# Mutations in a nanobody against the copper chaperone CopZ

Target, CopZ from a Syntrophomonadaceae bacterium: MSVKQLKVSGMSCRHCQRAVQDSLLALPGIKRAEVDLNQGTVTVEYDAARVDLDDMKKSIEDAGYGVNGEL

Starting nanobody, numbered sequentially along the chain: QVQLQESGGGLVQAGDSLRLSCAASGRTSSIANMGWFRQAPGKEREFVAGIIVSTGREHYADFVKGRFTISRDNVKNTVYLQMNSLKPEDTAVYYCAAIRIYEDGSERRKAYYWGQGTQVTVSS

Every structure described here, and every gain, loss or lack of change in binding, was computed rather than measured.

## I99->L

I99->L was predicted to weaken binding to the target greatly. The binder's I99, in CDR3, had rested against target P28, but with leucine the complex could not be modelled reliably. Since the two side chains differ only in branching, shape may have mattered more than hydrophobicity. The starting design remained the parent sequence.

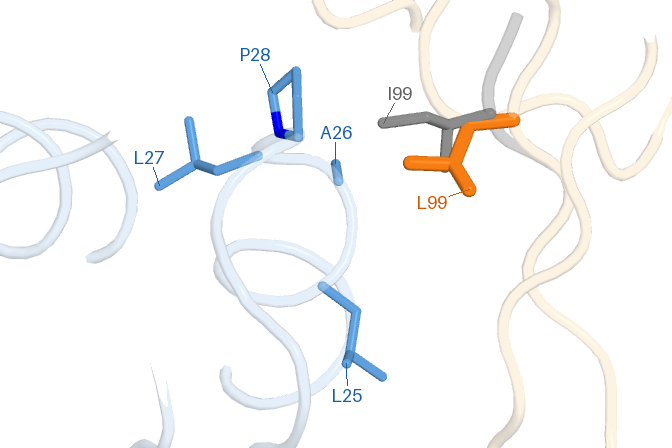
I99->L near target L25, A26, L27 and P28, with the old side chain in gray, the new one in orange and target residues in blue. Dashes in these pictures mark polar contacts in a single prediction; the discussion ignores those that don't recur across predictions.

## H59->V

Here H59->V lowered predicted binding and was dropped. In CDR2, histidine had lain against target L27 and D55, whereas the shorter, nonpolar valine held no lasting contact, probably for lack of reach. Binder N33 also left target P28, and binder Y112 lost its hydrogen bond to the target's G29 backbone.

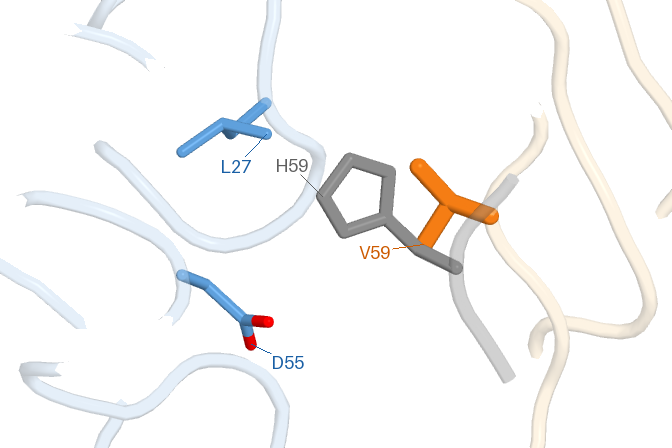
H59->V beside target L27 and D55.

## E103->R

Carrying E103->R, the modelled complex appeared far less stable than that of the parent sequence, which was retained. The CDR3 glutamate had formed a salt bridge with target R18. Arginine yielded no trustworthy binding arrangement, plausibly because it replaced that attraction with repulsion between positive charges.

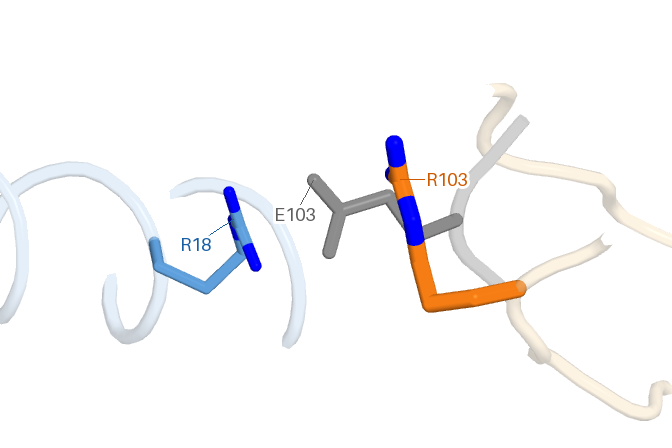
E103->R and target R18, with the variant superimposed on the earlier design's pose.

## R100->V

R100->V seemed to help predicted binding, and this variant became the parent sequence. Neither arginine nor valine at this CDR3 position made sustained contact with CopZ. Elsewhere, binder Y112 moved its hydrogen bond from the backbone of target G29 to that of P28. The mutation may have acted through the shape or charge of the loop, but the contacts did not establish a cause.

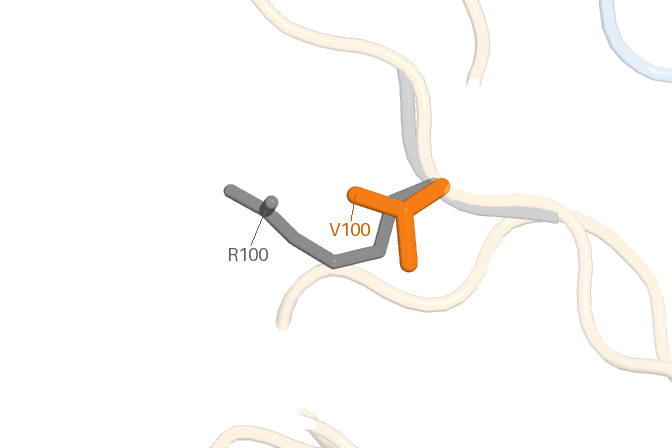
R100->V, with no target residue near enough to be drawn.

## R57->Y/I99->V

Following R57->Y/I99->V, the complex showed impaired binding in the prediction, and both mutations were discarded. In CDR2, R57 had formed a salt bridge with target D62 while lying against the like-charged K58. Tyrosine kept the K58 contact and hydrogen-bonded to target D55, but gave up the ion pair.

Valine at binder position 99 only grazed target L25 and A26 instead of resting on P28, and binder Y112 lost its hydrogen bond to the P28 backbone. Either mutation could have caused the decline.

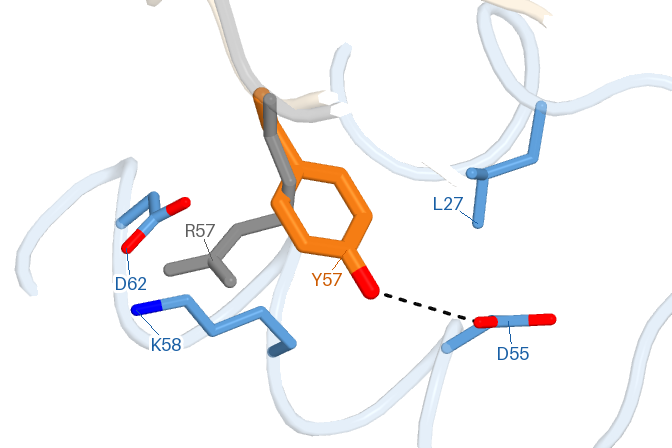
R57->Y among target L27, D55, K58 and D62.

## H59->R

H59->R left predicted affinity about as it was and was not adopted. In the current parent sequence, histidine lay against target L27 and P28. Arginine instead formed a salt bridge with target D55 and a hydrogen bond to the backbone of target R50. Meanwhile, binder F47 lost contact with R50, and Y112 shifted its hydrogen bond back to target G29. The new polar interactions apparently only offset the lost packing.

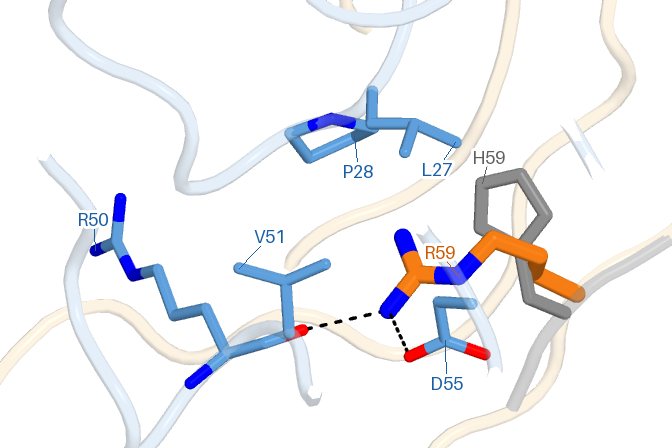
H59->R with target L27, P28, R50, V51 and D55.

## E103->D

E103->D left computed binding to the target essentially unchanged, and the parent sequence kept its glutamate. Aspartate preserved the salt bridge with target R18 despite being shorter, and binder T55 gained packing against target D62. Charge therefore seemed more important than length at position 103.

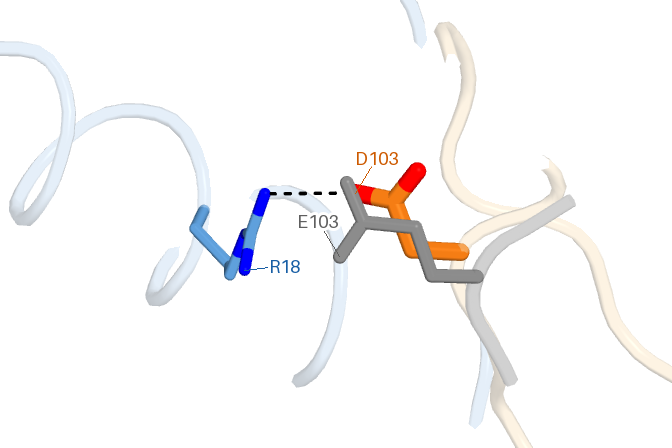
E103->D facing target R18.

## N33->F/R108->W

Here N33->F/R108->W lowered predicted binding sharply, and neither mutation was kept. In CDR1, N33 had hydrogen-bonded to the backbone of target A26 and touched P28. Phenylalanine, lacking a polar group, retained only the P28 contact.

In CDR3, R108 had lain along target R18 and Q21 and formed a salt bridge with D22, while tryptophan touched only R18. The salt bridge from binder E103 to R18 also vanished. Aromatic bulk seemed a poor exchange for these polar interactions, although the two mutations could not be judged separately.

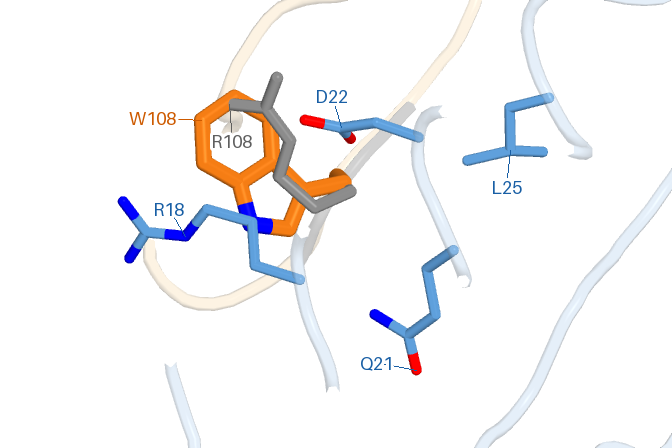
R108->W beside target R18, Q21, D22 and L25.

## E103->K

Carrying E103->K, the predicted complex appeared less stable than that of the parent sequence, and the variant was set aside. Lysine lost the salt bridge with target R18 and found no lasting partner. Together with the arginine and aspartate variants, this suggested that R18 favored a negative charge opposite it.

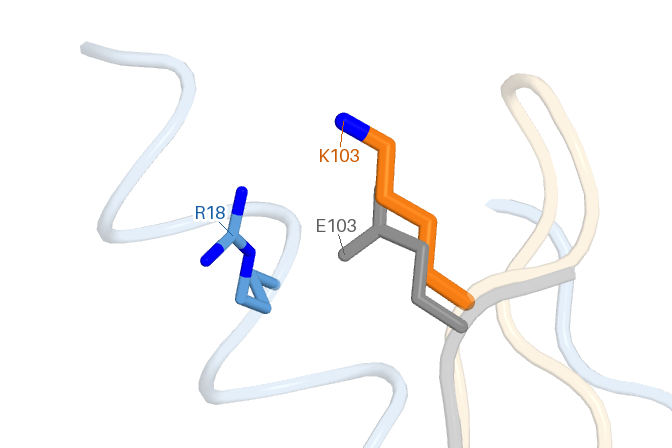
E103->K near target R18.

## T55->N/H59->F

T55->N/H59->F seemed to hurt computed binding and was not carried forward. At binder position 55, in CDR2, asparagine only brushed target D62, as threonine had. Phenylalanine at 59 lay against target L27 and D55 rather than L27 and P28, placing a nonpolar ring beside a carboxylate.

Binder I52 gained contact with target A26, and R57 a salt bridge with target D55, but framework residues F37, R45 and F47 all lost their hold on target R50. That loss may have outweighed the gains, though it could not be assigned to either mutation.

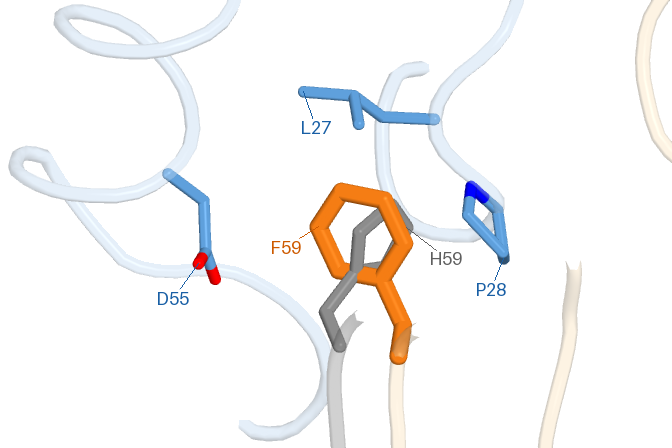
H59->F beside target L27, P28 and D55.

## N33->S/T55->S

Following N33->S/T55->S, the complex showed improved binding in the prediction, and both mutations joined R100->V in the parent sequence. Binder S33 kept the hydrogen bond to the backbone of target A26 and packed against A26 instead of P28. Binder S55 settled against target D62, which threonine had only skimmed.

Binder R57 also gained packing on D62, H59 hydrogen-bonded to target D55, and I99 reached target A26 as binder A32 eased away from it. The smaller side chains may have allowed a closer fit, but neither mutation was tested alone.

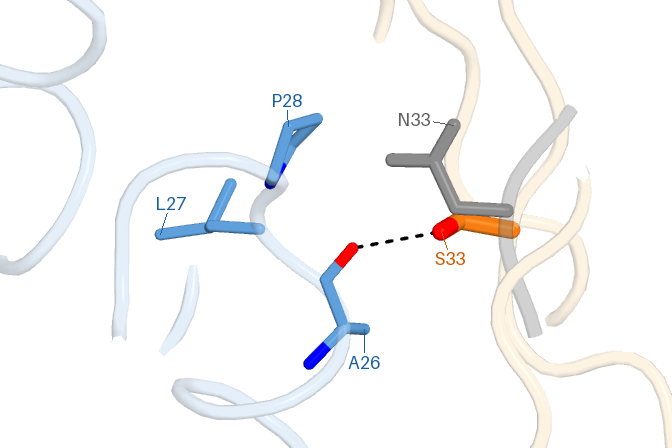
N33->S next to target A26, L27 and P28.

## S55->H/I101->R

S55->H/I101->R greatly weakened predicted affinity, leaving the parent sequence in place. Binder S55 had touched target D62, and I101 in CDR3 had covered the helical patch of target D22, L25 and A26. The variant gave no dependable model of the complex. Histidine may have crowded D62, or arginine may have brought charge onto a partly nonpolar surface.

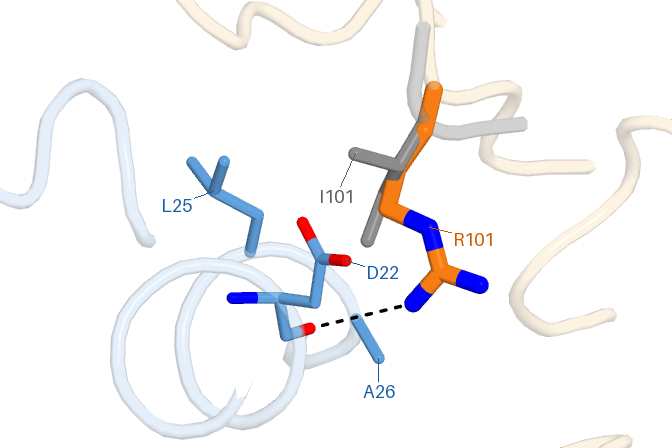
I101->R with target D22, L25 and A26.

## I52->V

I52->V left modelled binding to the target nearly unchanged and was not retained. This CDR2 isoleucine had made only glancing contact with target A26, L27 and S59, and valine still skimmed A26 and L27. The missing methyl group had apparently contributed little.

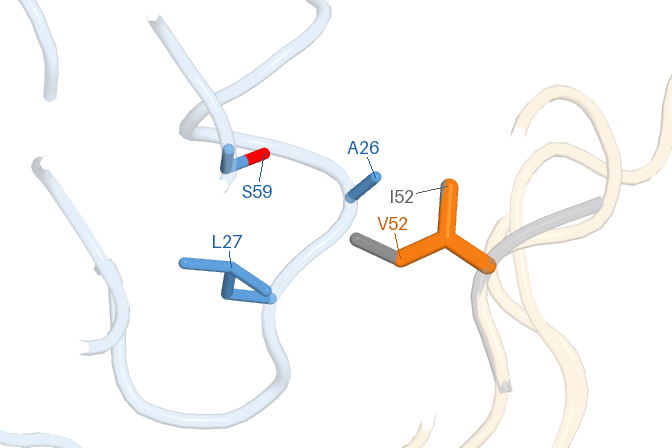
I52->V near target A26, L27 and S59.

## S33->Y/R108->V

Here S33->Y/R108->V lowered predicted binding steeply, and the variant was discarded. Tyrosine touched target A26 and P28 but lost serine's hydrogen bond to the A26 backbone. Valine touched target R18 and L25 but gave up arginine's contact with Q21 and salt bridge with D22. Binder R45 also lost its backbone hydrogen bond to target R50.

As with N33->F/R108->W, packing seemed unable to replace the polar interactions. Both variants altered both positions, so the share of each remained unknown.

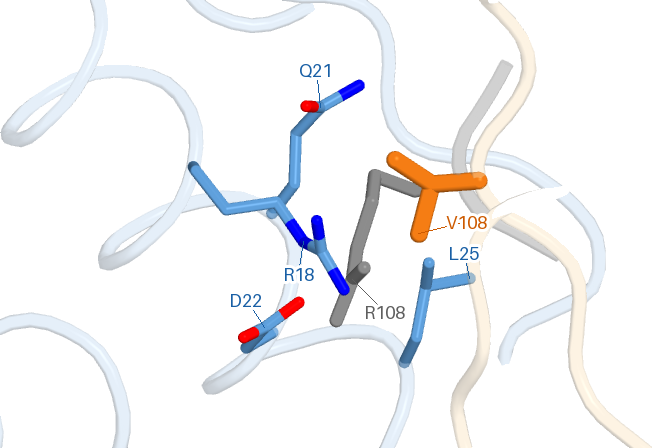
R108->V alongside target R18, Q21, D22 and L25.

## A32->L

Carrying A32->L, the computed complex appeared less stable than that of the parent sequence, so alanine stayed. This CDR1 residue had scarcely reached target A26, whereas leucine packed against D22, L25 and A26. However, binder R45 and H59 lost their hydrogen bonds to target R50 and D55, binder I99 left A26, and binder E107 approached the like-charged target E34. The added bulk probably shifted the nanobody, gaining local contact at the expense of the wider interface.

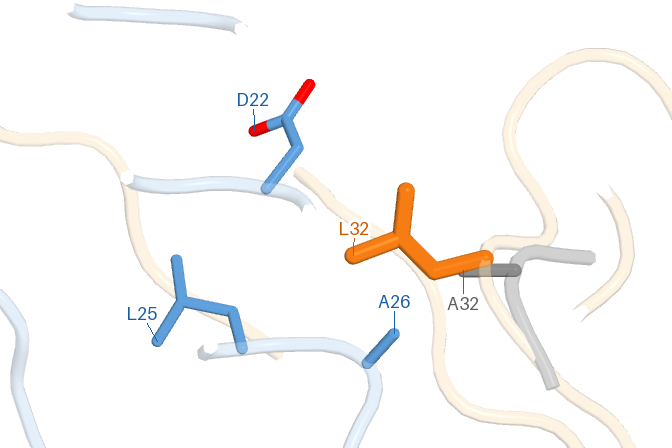
A32->L beside target D22, L25 and A26.

## S55->A

S55->A seemed not to matter for predicted binding, and the parent sequence was retained. Alanine packed against target D62 as serine had, suggesting that the hydroxyl was dispensable. Binder I52 gained packing on target L27, while Y112 lost its packing on target P28.

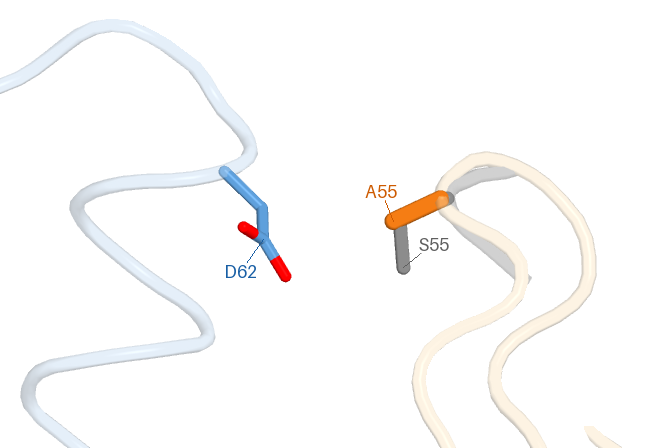
S55->A next to target D62.

## The final design: N33->S/T55->S/R100->V

The best design was predicted to bind far better than the starting nanobody, and its interface was modelled with moderate confidence.

Final sequence: QVQLQESGGGLVQAGDSLRLSCAASGRTSSIASMGWFRQAPGKEREFVAGIIVSSGREHYADFVKGRFTISRDNVKNTVYLQMNSLKPEDTAVYYCAAIVIYEDGSERRKAYYWGQGTQVTVSS

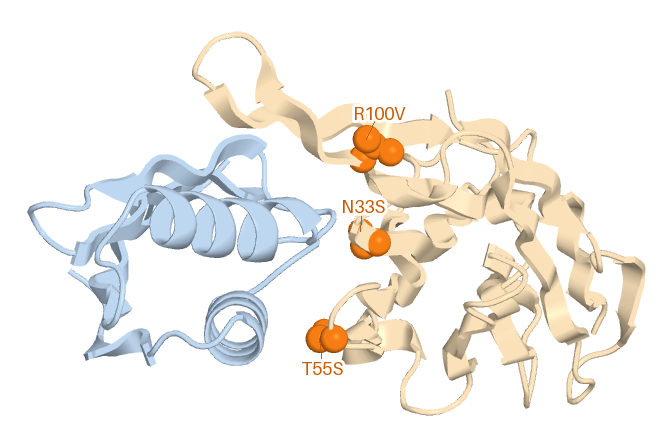
The whole final complex, with CopZ in pale blue, the nanobody in pale orange and the side chains that differ from the start as orange spheres.

## What the predictions favored against CopZ

The modelled interface centered on the target's L25 to I30 stretch. Binder I99 and I101 supplied branched hydrophobic side chains, and isoleucine was clearly preferred to leucine at 99. Framework F37 and F47 lay against target P28 and R50, and R45 made a backbone hydrogen bond to R50. Binder S33, K110 and Y112 hydrogen-bonded to the stretch's backbone. Of these contacts, those of the framework, K110 and Y112 were never tested by mutation.

Around this center, the predictions favored complementary charge: glutamate or aspartate at binder 103 for target R18 and, on the evidence of paired mutations, arginine at 108 for D22 and at 57 for D62. Binder position 59 suited histidine or arginine, both able to make polar contact with target D55. Small residues were favored at binder positions 32, 33 and 55, with a hydrogen-bonding group at 33, and valine was preferred to arginine at 100 despite making no steady contact.

The predictions argued against positive charge at 103, valine at 59 and added bulk at 32. Less directly, they disfavored aromatic residues at 33 combined with loss of R108, and histidine at 55 combined with arginine at 101.